Tuning a nanobody against the S1 domain of translation initiation factor 2 alpha

The starting design was a nanobody modelled with all three of its CDR loops against the S1 motif domain of translation initiation factor 2 subunit alpha from Aeropyrum pernix.

Target sequence: GEIVVGTVQEVHDYGAYLILDEYGGVRAFLPWSEIASRAVRNIHAVLKPRQKVVVKVIRVYKKRGQVDVSLK

Starting nanobody: QVQLVESGGGLVQAGGSLRLSCAASGRTSSILGMGWFRQAQGKEREFVATIDWDDGNTYYTNSVKGRFTISRDDATNTVYLQMNSLKPEDTAIYYCAAGRHLYPSLVSNREIYHYWGQGTQVTVSS

In silico complex, binder last:
Amino acid sequence: GEIVVGTVQEVHDYGAYLILDEYGGVRAFLPWSEIASRAVRNIHAVLKPRQKVVVKVIRVYKKRGQVDVSLK
Amino acid sequence: QVQLVESGGGLVQAGGSLRLSCAASGRTSSILGMGWFRQAQGKEREFVATIDWDDGNTYYTNSVKGRFTISRDDATNTVYLQMNSLKPEDTAIYYCAAGRHLYPSLVSNREIYHYWGQGTQVTVSS
């Protein structure tokens, strides 16, 4: 549930990949289903590469040092 | 770069068993999920099974549940597919796949799997 700042790296129809600024560049994944609006038809209209976003950590992959995040 | 090498395919009689292996090498620290897809002649590649590399949760397509078991060996970065009670309709090229993330609602979506093996043929004769 931790709130952190991430920088968008790649945007795909299924979700976006981010780097979390506050943890030395931890890799993160933002699934399409975790973007706040259920009416969002085009993730590419909402998220752009290099954009900074505030996200909530929803899963930590301790062995790989990666996380899943949410905009909700 | 991640390289995936499958082995264990072959010809088997219906009702028989085979065990597939897929060894991952290279920059494997980015892999969060590994699994198997298959492609029968004239058909699209379809999801078979995947395992979450962190918590070990497993996911299967309905037609293989109870017959196939996916497992992993963390020490060797290898996944296995134990295929029991094989049917002629299981005949296909089986591809190992690995992804930089795993999210449960996306496990069957080919787009989350960024690395693919060369495939291994499984033929089940009646």

Residues are numbered sequentially along each chain, not by an antibody scheme. All structures and binding outcomes here were computed, not measured.

CDR1 and CDR2 lay against the target's Y61, K63, R64 and Q66, and CDR2's D52 and D55 formed salt bridges with target R59. CDR3 covered the target's aromatic Y14, Y17 and F29, while its R100 paired with target E10 and its Y103 hydrogen-bonded to target E34. Each variant carried mutations in the nanobody and was compared with the baseline, the best design up to that point.

The first variant, L32M with H101N, gave a predicted gain in binding. In CDR1, flexible methionine packed on target Y61, R64 and Q66, as leucine had. In CDR3, the smaller asparagine kept histidine's hydrogen bond to target Y17 and its contact with F29, while the neighbouring R100 took over packing on Y17. The nanobody's L102 lost a backbone hydrogen bond to target Y61. Neither mutation could be credited alone, and both entered the baseline.

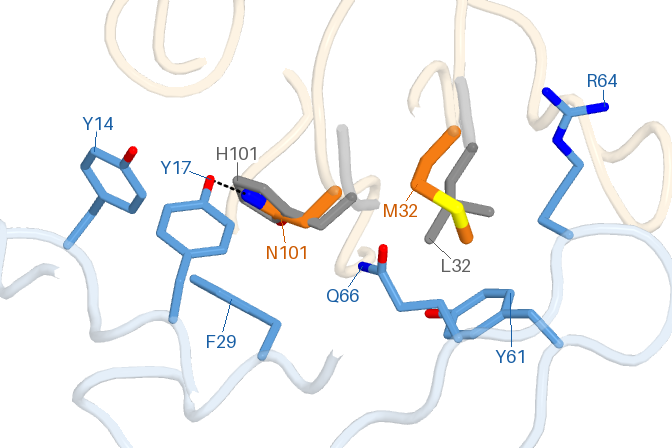
H101N and L32M near target Y17, F29, Y61 and R64, with old side chains gray, new ones orange and target residues blue. Each close-up shows one of several predicted models, with close polar atoms joined by dashes; the text follows the consensus of the predictions, so the two can differ.

With D52E, N101H and L102F, the predicted interface was much less stable. No reliable pose emerged, so new contacts could not be read. The mutations lengthened the CDR2 partner of target R59, restored the original histidine and enlarged a CDR3 residue that only grazed the target. The baseline stood.

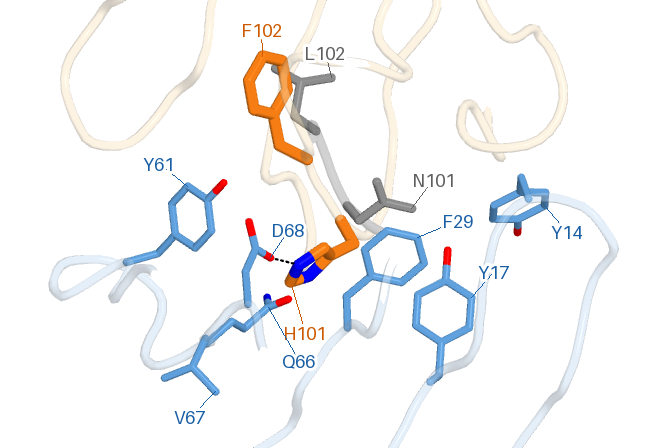
N101H and L102F with target Y17, F29 and Y61.

The predicted effect of M32L with N101L was strongly negative, again without a dependable pose. Since the starting design had accommodated L32, suspicion fell on L101, which could not hydrogen-bond to target Y17. Both were discarded.

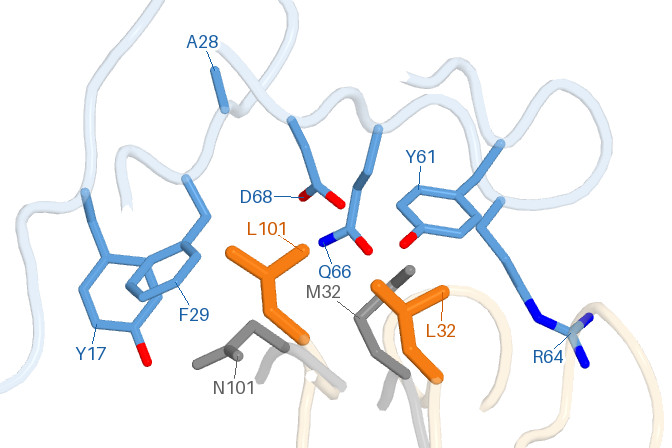
N101L and M32L with target Y17, F29, Y61 and R64.

The variant carrying D52G, W53L and H114D was predicted to be a far stronger binder. In CDR2, leucine packed on target R64 as tryptophan had, but G52 and D55 were left without the salt bridges to target R59. In CDR3, H114 had been hydrogen-bonding to target Y14 and packing on Y17, whereas aspartate hardly reached either. These losses did not explain the gain, though smaller side chains may have let the loops settle better. All three were carried forward.

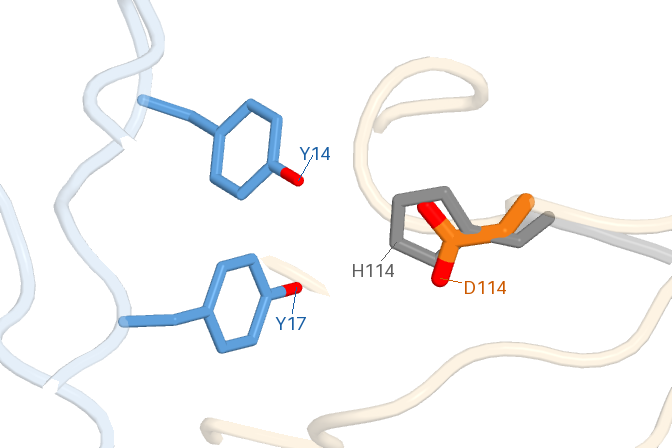
H114D beside target Y14 and Y17.

Combining N101Y, L106W and D114K brought a large predicted loss and no trustworthy pose. The nanobody's N101 and L106 had both rested on target F29, so large rings at these positions may have crowded CDR3, although the charge reversal at 114 could also have contributed. None was kept.

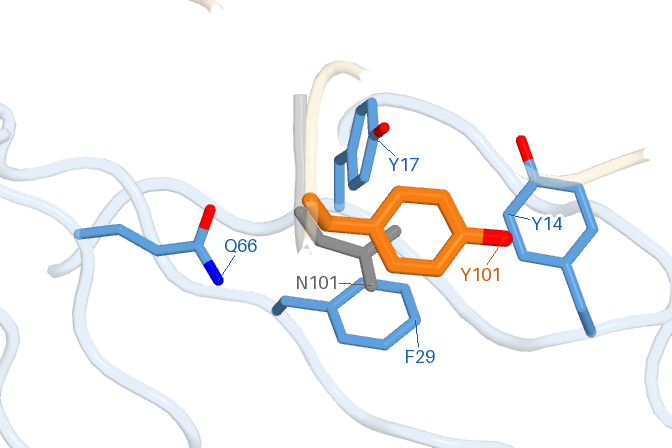
N101Y among target Y14, Y17, F29 and Q66.

After S30T, L53V and P104L, the modelled complex was much less stable, with no clear pose. The nanobody's S30 and P104 had only brushed the target, while L53 had packed on target R64. A shorter valine or the loss of proline's rigidity might have been responsible. The baseline was unchanged.

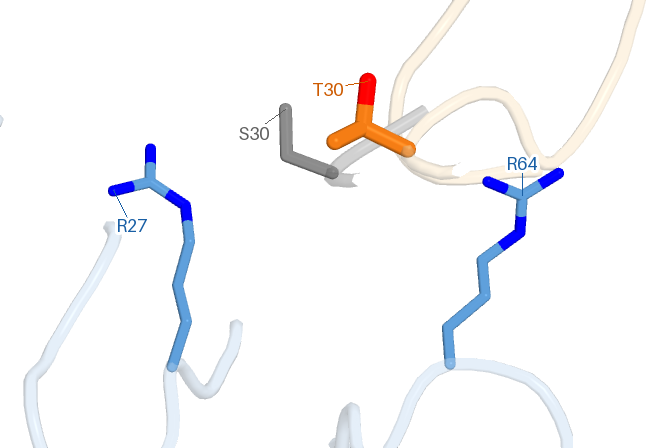
S30T near target R27 and R64.

L53W, N101P and E111K together had a strongly negative predicted effect and were set aside. They restored bulk beside target R64, removed the hydrogen-bonding group facing Y17 and reversed a CDR3 charge next to Y14. Without a credible pose, the cause remained open.

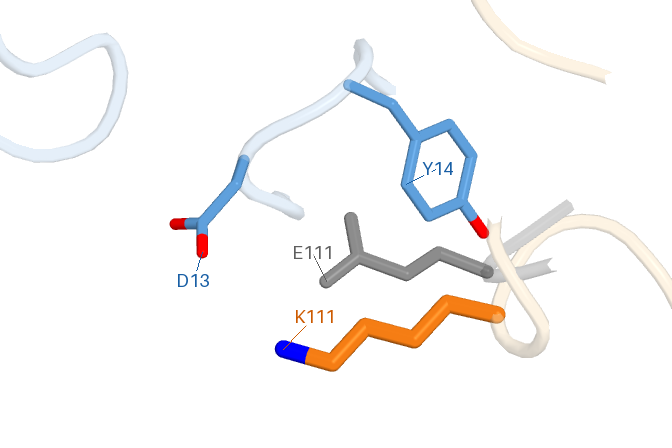
E111K beside target D13 and Y14.

The R100K, I112Y variant was expected to bind far more weakly, and it too lacked a reliable pose. The nanobody's R100 had paired with target E10 while lying against Y17, a double role that suits arginine's flat guanidinium group better than lysine's amine. Tyrosine might also have been too large where I112 met target Y14. Neither was retained.

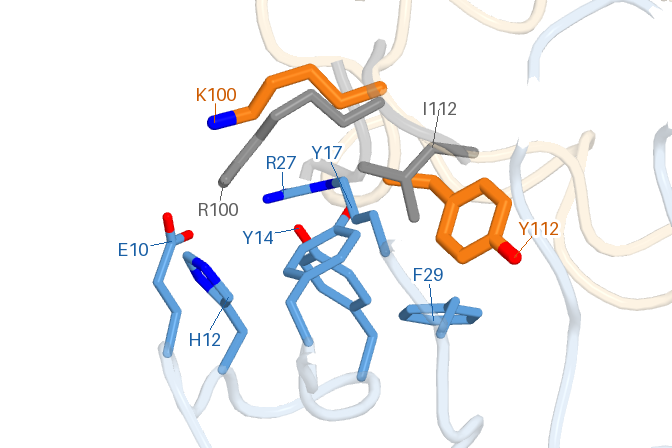
R100K and I112Y with target E10, H12, Y14 and Y17.

The CDR3 mutations L102F, P104H and S108T produced a predicted gain. Phenylalanine only grazed target Y61, as leucine had, and neither H104 nor T108 held a steady contact. The nanobody's Y103 even stopped packing on target D68. The contacts offered no explanation, although a change in the loop's preferred shape was possible. This variant became the baseline.

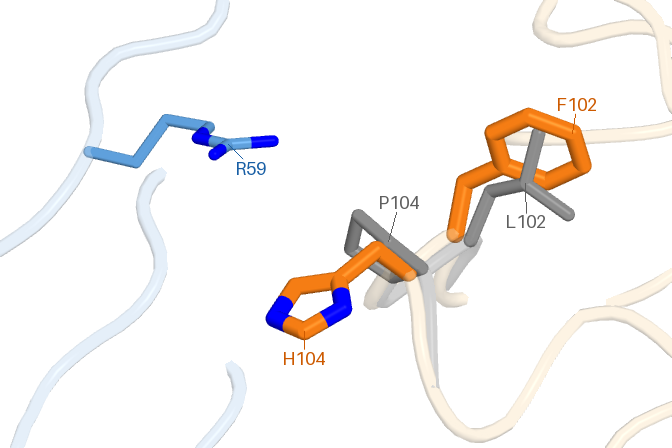
L102F and P104H near target R59.

With L106A and I112R, the predicted interface was considerably less stable. The nanobody's L106 had spanned target Y14 and F29, and alanine held neither. R112 still packed on Y14, but brought a charge where isoleucine had been nonpolar. Lost hydrophobic cover was a likely cause, and both mutations were dropped.

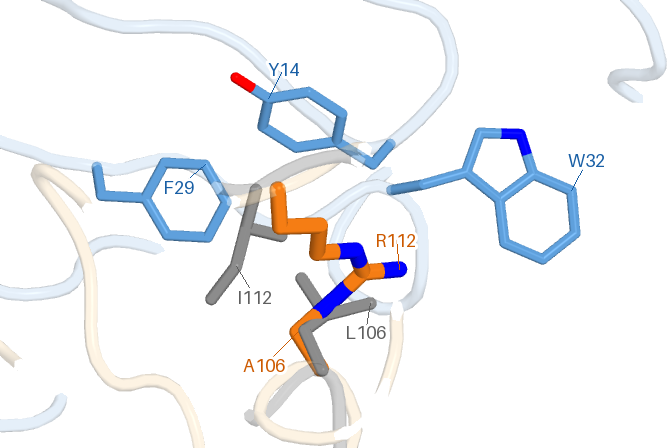
I112R and L106A with target Y14, F29 and W32.

The computed effect of L53Q, N101Y and Y103F was sharply negative, leaving no dependable pose. Phenylalanine lacked the hydroxyl with which Y103 had bonded to target E34, glutamine made the contact with R64 polar, and tyrosine again added bulk at 101. Any of these could have mattered, and none was adopted.

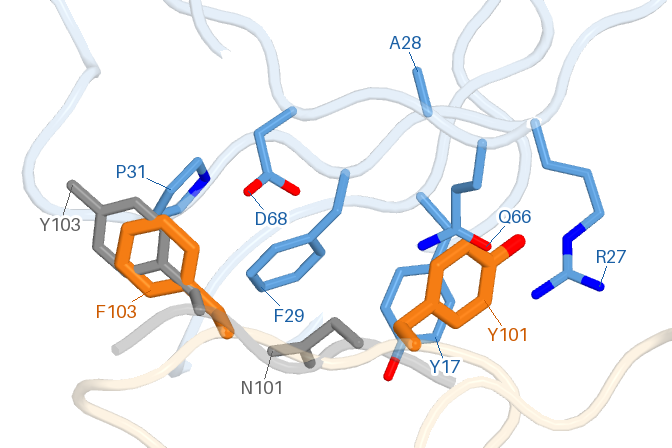
Y103F and N101Y with target Y17, F29, P31 and D68.

The T28R, S30D variant was predicted to bind about as well as the baseline, which was retained. CDR1 residue 28 kept its hydrogen bond to target R64, presumably because it used the backbone. D30 packed on target R27 as serine had, without gaining a salt bridge.

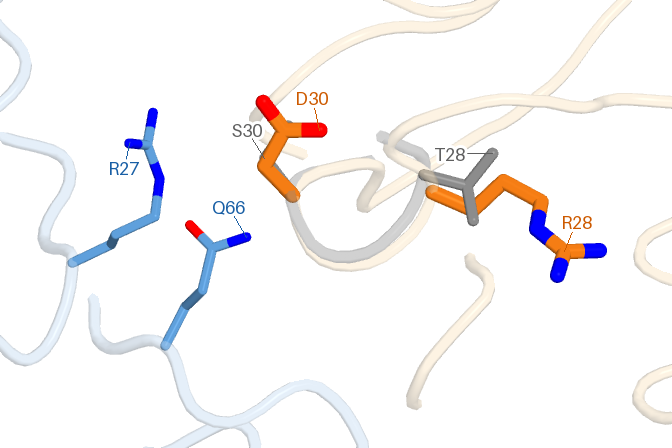
S30D and T28R near target R27 and Q66.

Further along CDR1, I31L with M32Q caused a large predicted loss and yielded no convincing pose. The nanobody's I31 had bonded through its backbone to target R64, and M32 had nestled against Y61, R64 and Q66. Polar glutamine may have suited that site poorly, or L31 may have shifted the loop. Both were rejected.

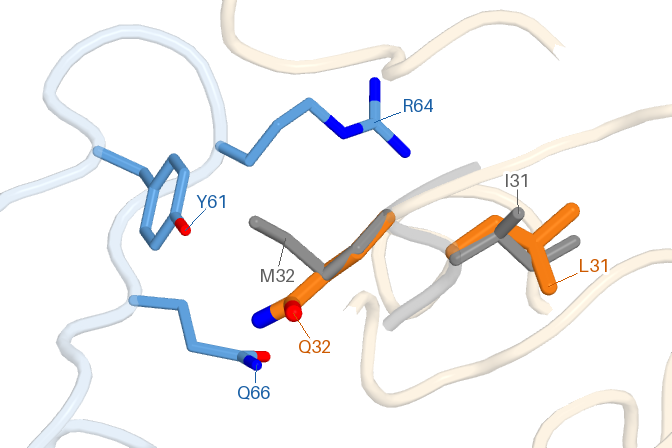
M32Q and I31L with target Y61, R64 and Q66, the variant laid onto the earlier design's pose.

When L53W, N101P and E111K were applied to the newer baseline, the predicted interface was less stable, though this time a pose formed. W53 packed on target R64, and K111 gained a salt bridge to target D13. P101 packed on target Y17 and F29 but lost the hydrogen bond, and the nanobody's S30 and D54 stopped packing on target R27 and R64, respectively. The new charge pair apparently did not compensate, and the baseline stayed.

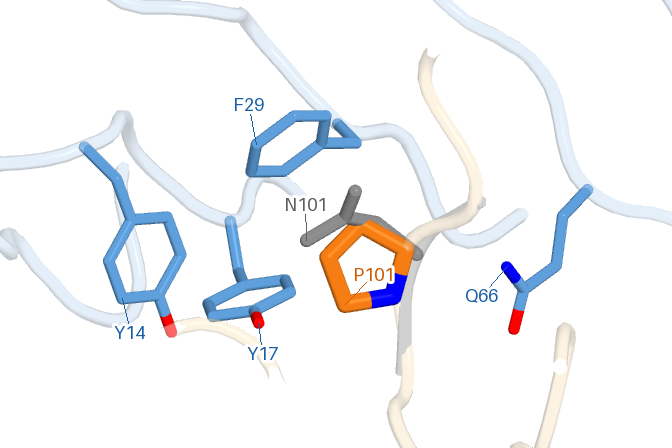
N101P among target Y14, Y17, F29 and Q66.

The predicted effect of L53E with I112L was strongly negative. E53 formed a salt bridge with target R64 and L112 still packed on target Y14, but CDR1 residues 28 to 30 lost their hold on target R64 and R27. Glutamate may have drawn R64 away from CDR1, though its effect was not isolated. Neither was kept.

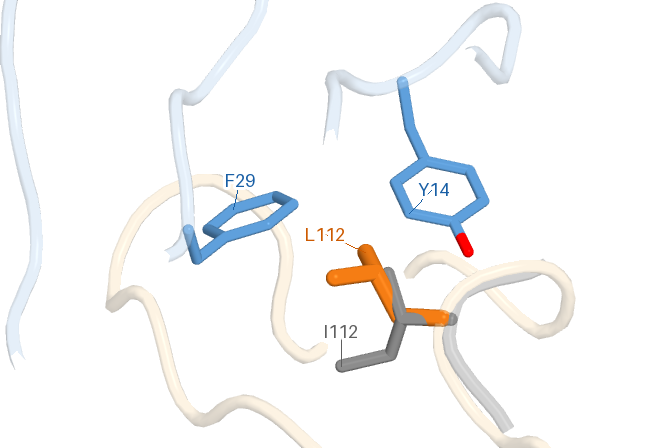
I112L with target Y14 and F29.

The S29R, I31L, Y103H variant was predicted to be a much weaker binder, and it adopted a different pose. Nanobody residues 29 and 31 lost their backbone hydrogen bonds to target R27 and R64. H103 still touched target F29, but exchanged tyrosine's contacts with P31 and E34 for Q66 and D68. With the whole nanobody repositioned, no single mutation could be blamed.

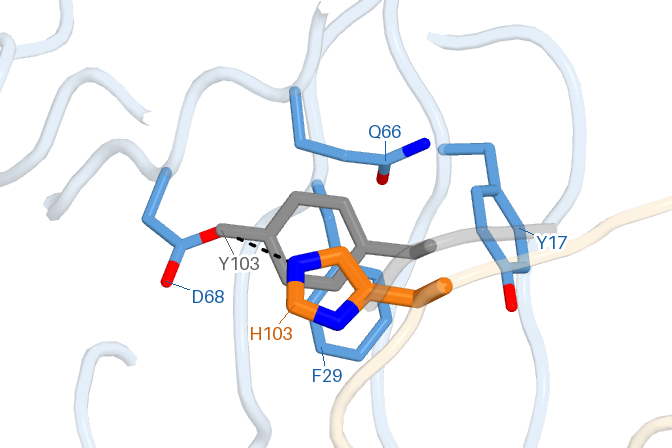
Y103H with target Y17, F29, Q66 and D68, the old binder laid onto the new pose.

The best design overall therefore carried L32M, D52G, W53L, H101N, L102F, P104H, S108T and H114D. It had a confidently modelled interface and was predicted to bind far better than the start.

Final nanobody: QVQLVESGGGLVQAGGSLRLSCAASGRTSSIMGMGWFRQAQGKEREFVATIGLDDGNTYYTNSVKGRFTISRDDATNTVYLQMNSLKPEDTAIYYCAAGRNFYHSLVTNREIYDYWGQGTQVTVSS

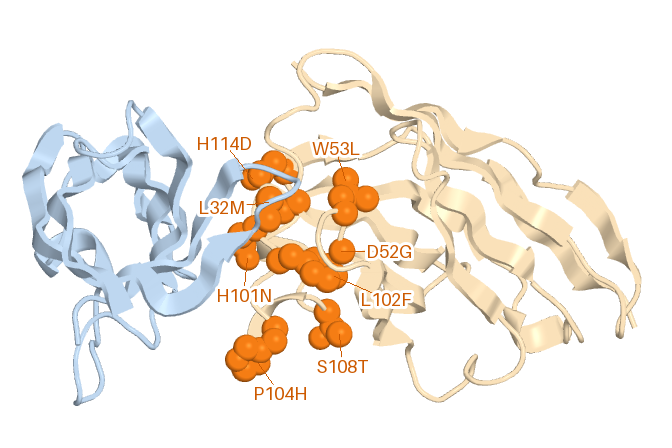
The whole final complex, with the target pale blue, the nanobody pale orange and side chains that differ from the start as orange spheres.

Although mutations always came in groups, the predictions favored a binder that grips two patches of this target. On the aromatic patch, they favored nonpolar L106 and I112 against target Y14, with L106 also covering F29, and a compact polar residue at 101 bonding to Y17. Alongside, the nanobody's R100 paired with target E10, and its Y103 supplied a ring for F29 and P31 and a hydroxyl for E34. Around target Y61 and R64, they favored nonpolar M32 and L53, with D54 bonding to the target backbone and the CDR1 backbone bonding to R27 and R64.

The predictions disfavored variants with leucine, proline or tyrosine at nanobody position 101, a much smaller or larger residue at 106, or polar replacements at 32 and 53. Extra salt bridges were no guarantee of better predicted binding: those to target R59 were dispensable, and new ones to D13 and R64 appeared in variants predicted to be weaker.